The target is a THUMP domain-containing protein from Candidatus Muproteobacteria.

Target sequence: MDIIVSYSWNHFSPARREALHVLKEFGDPGATMEKTAVAGIAVVHTGLDSRDVIRRCRERARTGPQFQFAVKWVPVDYWCATDLDAVRKVIQEQLKPRINADETWGMKVHKRRWQRYHTSEIVAHLAAGMDRKVNLDQPDWILWVDVVGADTALALLRPDEIFSLEPAHT

Starting binder: MKSLEELLKIFDDQVEAFQKRRKEAGKATEEKDKVDNKIFSSLRQQLLNVNSSDPEEAEQQYADILAILALVIQAAEEEDQ

The predicted pose of the binder on its target:
Amino acid sequence: MDIIVSYSWNHFSPARREALHVLKEFGDPGATMEKTAVAGIAVVHTGLDSRDVIRRCRERARTGPQFQFAVKWVPVDYWCATDLDAVRKVIQEQLKPRINADETWGMKVHKRRWQRYHTSEIVAHLAAGMDRKVNLDQPDWILWVDVVGADTALALLRPDEIFSLEPAHT
Amino acid sequence: MKSLEELLKIFDDQVEAFQKRRKEAGKATEEKDKVDNKIFSSLRQQLLNVNSSDPEEAEQQYADILAILALVIQAAEEEDQ
Repeated sequence: MDIIVSYSWNHFSPARREALHVLKEFGDPGATMEKTAVAGIAVVHTGLDSRDVIRRCRERARTGPQFQFAVKWVPVDYWCATDLDAVRKVIQEQLKPRINADETWGMKVHKRRWQRYHTSEIVAHLAAGMDRKVNLDQPDWILWVDVVGADTALALLRPDEIFSLEPAHT
Repeated sequence: MKSLEELLKIFDDQVEAFQKRRKEAGKATEEKDKVDNKIFSSLRQQLLNVNSSDPEEAEQQYADILAILALVIQAAEEEDQ
């Protein structure tokens, strides 16, 4: 199970120590965290269920020690090559069927350093053929598209399946 | 329930309002506008091309195209800042 973890680009080592400590606390002492081609973005590999990890991170942040470095955690459902047709294929075949006909959705695209397309072009290409009702404010589902160099991470998330803190700036 | 003429007006008003917001924010460029206007023109043509004998199916297709427009505008505004 993969999770994308965001950190301040110059704080990988403390972010890694923090994230792996948290995962050990949750029962996975064998988890790993590695840099990606994108500064400030790392991938966690865990044997735990990724949504359970997010839920436990959110509870931990409310009632226990604060997160200082590993400040955003997002589950990954699929990886594919960074190519709009490949991404669209995964969306249409794997993610769209998980949205019931009476449910709503929205899209979040993080293209990072991929400059081949404007984000509007990506959204127009990927949203075509979804045939599900959109809600920009309070969707039932967020289609998360995260371009991480040569590979793109995809997830279909409930709004509460994203863990994000906005730490105080010093 | 809405006529095609009414739907095109809704579409055009949303595009015009977005373009005005972008210009007033100082974010408009020829390159961004060329890219986005091509997308808007394509979506507008899809509204014109909806052809179904079932009024409920036609209404759903119109709604889907307007939903894509809303997603595209949101993405463009987020990328602007």

Every structure and every effect on binding here is computed by a model, and none is measured.

## Variant 1: V35A

We begin in the binder's second helix, where V35A shortens a valine resting against the target's His118 and Glu121. The change is predicted to impair binding. Alanine keeps His118 but loses Glu121, so the valine's extra reach probably matters, although contacts also shift elsewhere. The starting design remains our baseline.

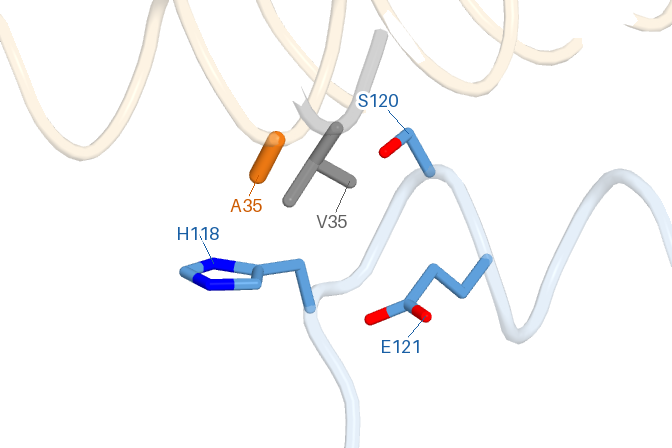
V35A beside His118, Ser120 and Glu121, with the old side chain gray, the new one orange and target residues blue. Here and below, any dashes link polar atoms that lie close in one sampled model; only those that persist from model to model count as bonds in the text.

## Variant 2: E78A and E79I

In the third helix, E78A and E79I replace glutamates that form salt bridges with the target's Lys108 and Lys111, respectively. Glu79 also hydrogen-bonds to target Thr119. The result is a large predicted loss. Ala78 has no lasting contact and Ile79 merely leans on Thr119, suggesting that nonpolar groups serve this charged patch poorly.

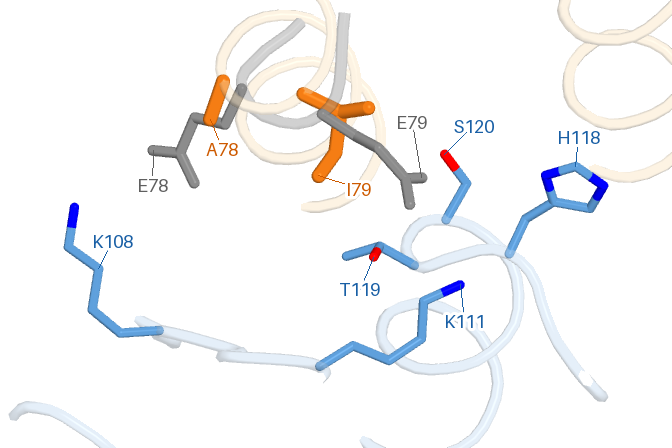
E78A and E79I with target Lys108, Lys111 and Thr119.

## Variant 3: A76I

A76I enlarges a third-helix alanine that only grazes the target's Ser120. By the model, this variant is more likely to bind, and it becomes the baseline. Isoleucine settles against Ser120, plausibly filling spare room. The binder's Ile68 and Val72 also gain contacts, while Ile39 and Ala75 give some up.

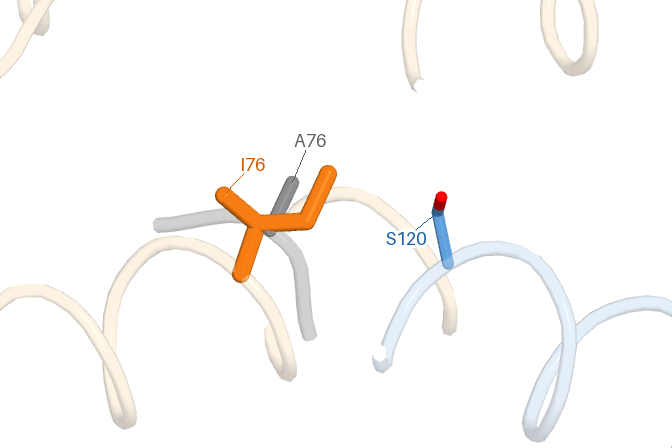
A76I next to target Ser120.

## Variant 4: V35R and I39N

Back in the second helix, V35R replaces the valine on target His118 and Glu121, and I39N the isoleucine on Ser120 and Glu121. Together they are predicted to impair binding severely. Arg35 hydrogen-bonds to His118 and Asn39 to Ser120, but both let go of Glu121. The new bonds apparently cannot make up for lost nonpolar packing.

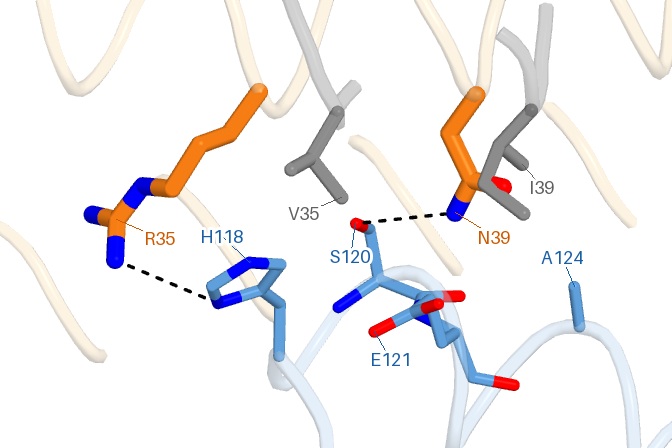
V35R and I39N with target His118, Ser120 and Glu121.

## Variant 5: D36E

D36E adds one carbon to a second-helix aspartate that hydrogen-bonds to the target's Ser120. We get a predicted loss. Glutamate keeps the charge but misses the bond, probably because its length spoils the geometry. The salt bridge from binder Glu79 to target Lys111 also disappears.

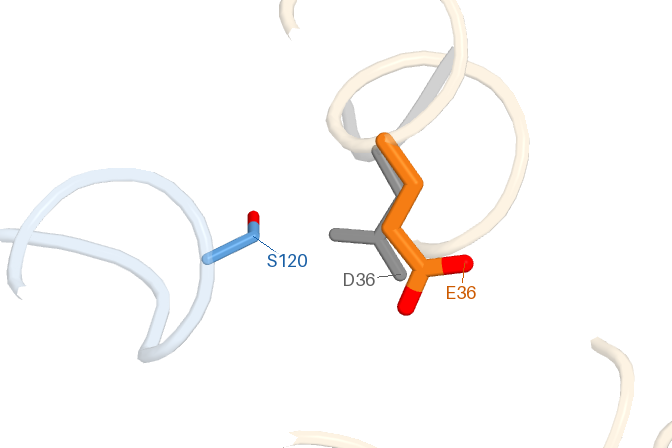
D36E beside target Ser120.

## Variant 6: D36Q and Q74F

D36Q changes that same partner of Ser120, while Q74F replaces a third-helix glutamine that touches target Leu136 and hydrogen-bonds to its backbone. The model makes this variant far less likely to bind. Phe74 still touches Leu136, but both hydrogen bonds go, as does the bridge to target Lys111. Position 36 may again contribute, though we cannot divide the cost.

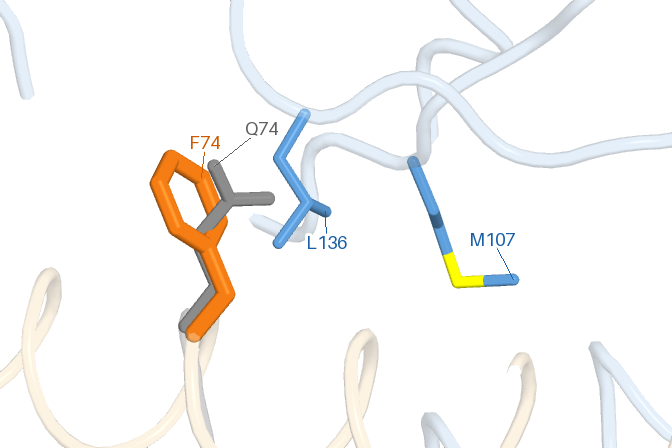
Q74F with target Met107 and Leu136.

## Variant 7: L71F

L71F puts a ring in place of the third-helix leucine nestled among the target's Trp105, Gly106, Val134 and Leu136. The predicted loss is large. Phenylalanine touches the same residues, so the contacts alone don't explain it. Perhaps the rigid ring fits less comfortably.

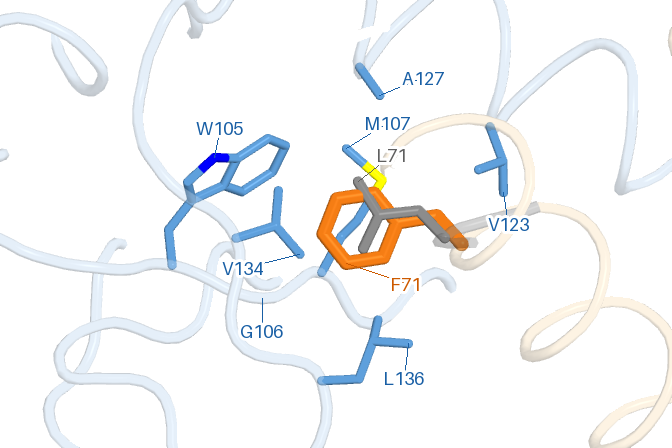
L71F among target residues including Trp105, Gly106, Val134 and Leu136.

## Variant 8: A75Y

One turn along, A75Y replaces an alanine lightly brushing the target's Thr119 and Val123. This is predicted to impair binding greatly. The model finds no reliable placement, so we have no new contacts to read. Tyrosine may simply need more space than there is.

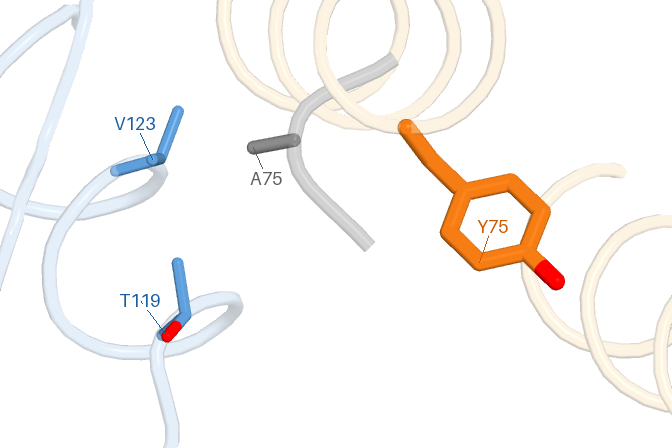
A75Y with target Thr119 and Val123.

## Variant 9: E78A and E79D

E78A and E79D revisit the glutamates paired with the target's Lys108 and Lys111. By the model, the variant is less likely to bind. Both salt bridges vanish, but Asp79 keeps a hydrogen bond to target Thr119. That may be why the loss is milder than with isoleucine here, although the baselines differ.

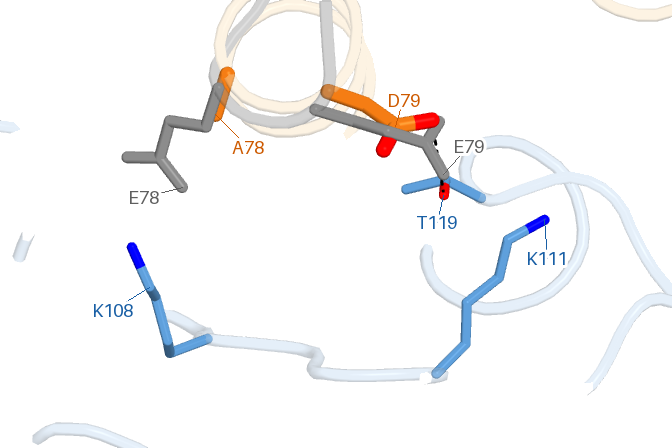
E78A and E79D with target Lys108, Lys111 and Thr119.

## Variant 10: A67G and A70L

A67G and A70L alter third-helix alanines lying against the target's Val134 and Leu136, respectively. The pair brings a predicted gain and joins A76I in the baseline. Gly67 hardly reaches Val134, Leu70 rests on Leu136, and binder Gln74 loses its bond to the Leu136 backbone. Leucine may bury more nonpolar surface, but neither change is tested alone.

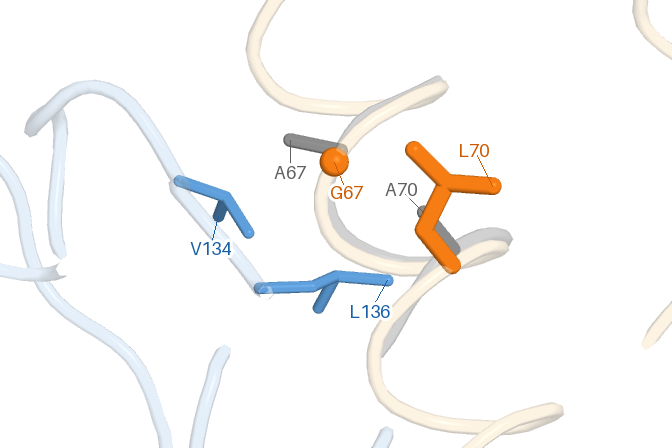
A67G and A70L beside target Val134 and Leu136.

## Variant 11: I39V and N49A

In the second helix, I39V trims the isoleucine on target Ser120 and Glu121, and N49A replaces an asparagine with no stable target partner. Predicted binding is essentially unchanged, so we keep the baseline. Valine holds both contacts and Ala49 makes none, suggesting that isoleucine's extra carbon is dispensable.

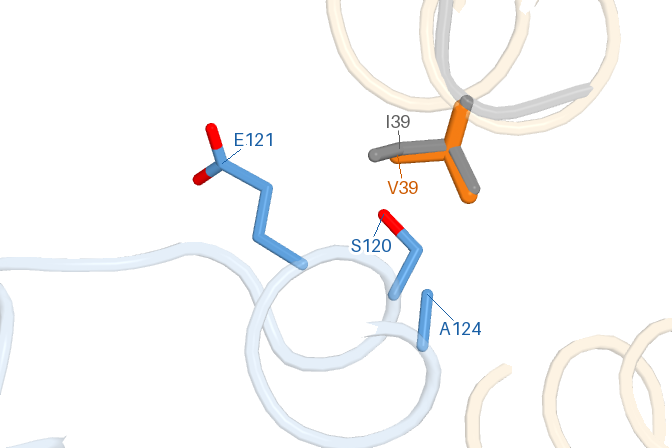
I39V with target Ser120, Glu121 and Ala124.

## Variant 12: E57K and I68T

E57K reverses a third-helix charge that doesn't engage the target, while I68T replaces the isoleucine covering target Ala124 and Ala127. The model sees little difference, and neither change is kept. Lys57 finds no partner, and threonine still meets both alanines, perhaps because it branches as isoleucine does.

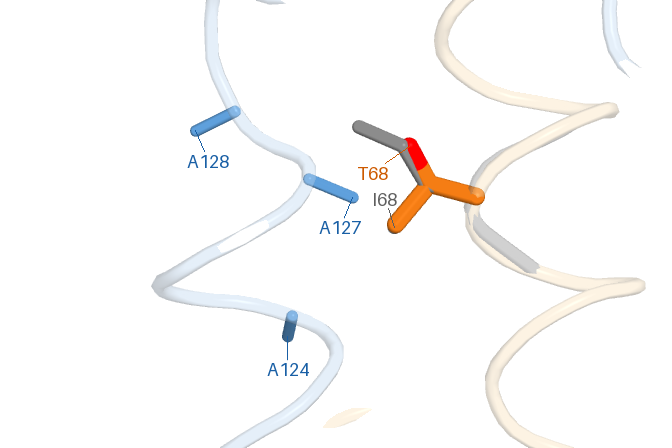
I68T with target Ala124, Ala127 and Ala128.

## Variant 13: K38R and I68T

Now I68T, facing those same alanines, comes with K38R, at a second-helix lysine lacking a regular target contact. The prediction stays about level, and the baseline stands. Thr68 keeps its contacts and Arg38 forms a salt bridge with target Glu121. Such a bridge may add little when water competes for both charges.

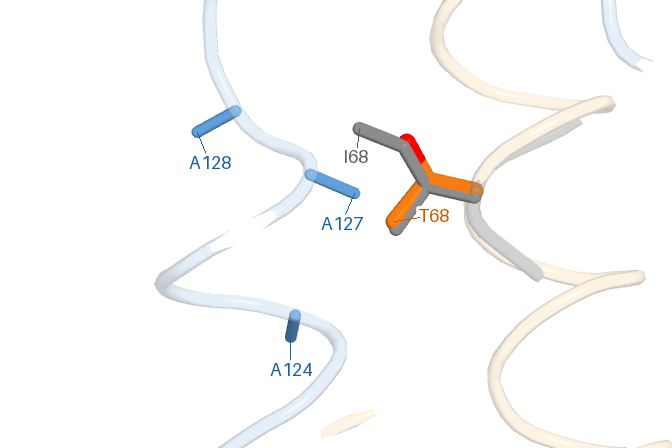
I68T facing target Ala124, Ala127 and Ala128.

## Variant 14: I68F

I68F swaps the isoleucine over target Ala124 and Ala127 for an aromatic residue. A large predicted loss follows. The ring keeps both contacts and reaches target Ala128, but binder Val72 comes away from Ala124. Since threonine is tolerated, the likely trouble is bulk disturbing the neighboring packing.

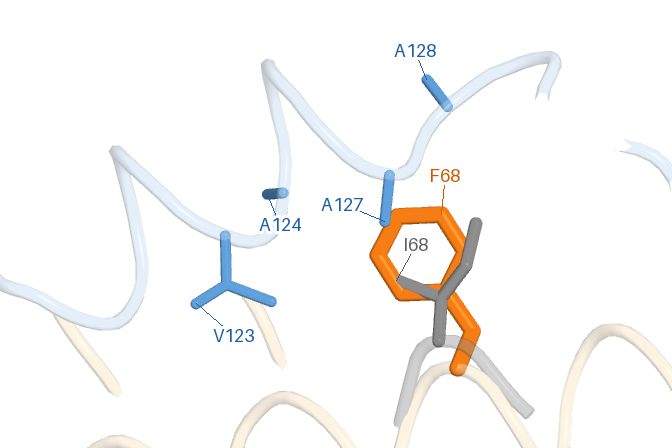
I68F with target Val123, Ala124, Ala127 and Ala128.

## Variant 15: Q74Y

Q74Y replaces a glutamine that now only skims the target's Met107, Lys108 and Leu136. The variant is about as likely to bind, by the model, and is not adopted. Tyrosine lies against Leu136 while binder Leu70 loses that contact, so one interaction may just replace another.

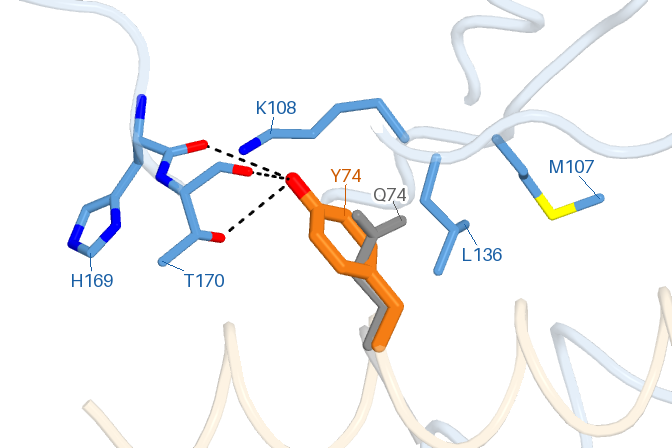
Q74Y near target Met107, Lys108 and Leu136.

## Variant 16: K38R

Here K38R alone changes the second-helix lysine that has no target partner. Predicted binding hardly moves, and lysine stays. This time arginine makes no persistent contact, which suggests that its earlier bridge to target Glu121 is marginal.

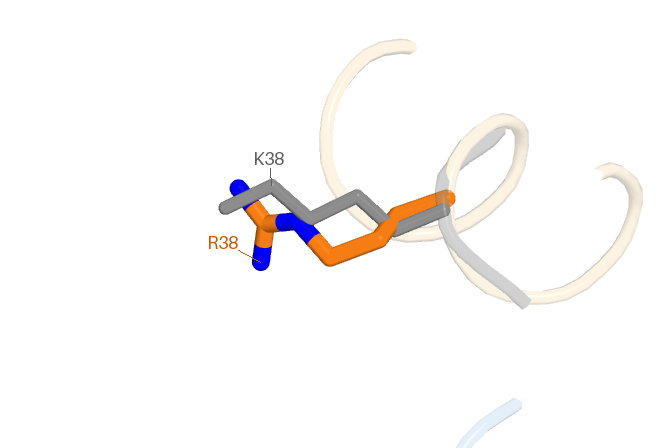
K38R, with no target residue near enough to draw.

## Variant 17: L71F

L71F returns on the current baseline, where the leucine touches the target's Trp105, Gly106 and Val134. Again it is predicted to impair binding sharply. The ring keeps those partners and adds target Met107 and Leu136, so shape probably matters more here than touching extra residues.

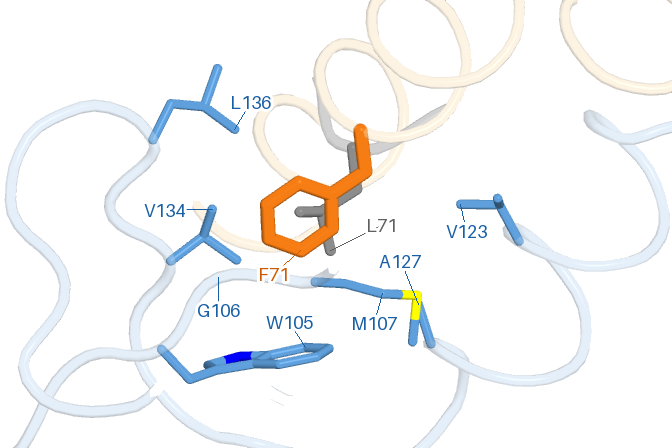
L71F with target Trp105, Gly106, Met107, Val134 and Leu136.

## Variant 18: E30A and I39V

E30A removes a second-helix glutamate with no sustained target contact, and I39V shortens the isoleucine on target Ser120 and Glu121. There is no clear predicted gain or loss, and neither is carried forward. Ala30 stays unengaged and Val39 retains both partners, so valine again seems sufficient.

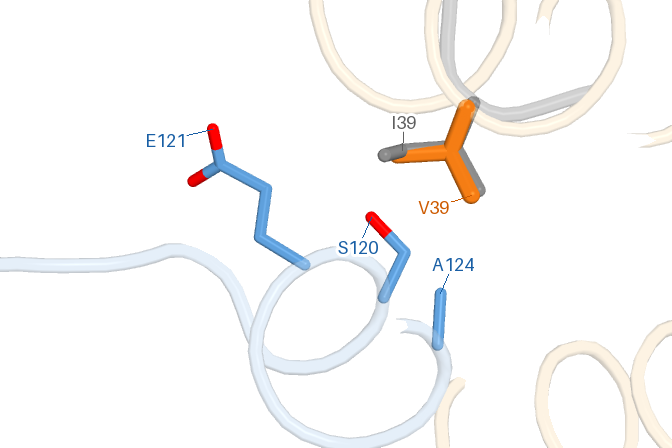
I39V beside target Ser120, Glu121 and Ala124.

## What the predictions favor

The best design carries A67G, A70L and A76I. It has a confidently modelled interface and is more likely to bind than the start, by the model.

Final sequence: MKSLEELLKIFDDQVEAFQKRRKEAGKATEEKDKVDNKIFSSLRQQLLNVNSSDPEEAEQQYADILGILLLVIQAIEEEDQ

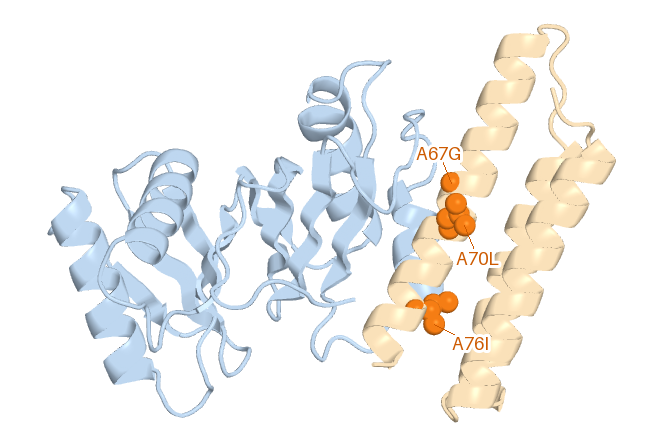
The whole final complex, with the target pale blue, the binder pale orange and side chains that differ from the start as orange spheres.

So what does this target want? From the binder's second helix, the predictions favor valine at 35 against target His118 and Glu121, aspartate at 36 to hydrogen-bond with Ser120, and isoleucine or valine at 39.

From the third helix, they favor leucine at 71 against target Trp105, Gly106 and Val134, and isoleucine at 76 on Ser120. Leucine at 70, on target Leu136, is favored together with glycine at 67. Position 68 takes isoleucine or threonine, and Val72, never varied, covers target Ser120, Val123 and Ala124. Glutamates at 78 and 79, tested only together, suit the target's Lys108 and Lys111.

The predictions argue against the aromatic rings tried at 68, 71 and 75, against lengthening Asp36, and against removing both glutamates. They also disfavor shrinking Val35 or making 35 and 39 polar together. An added contact seems useful only when the side chain fits its surroundings.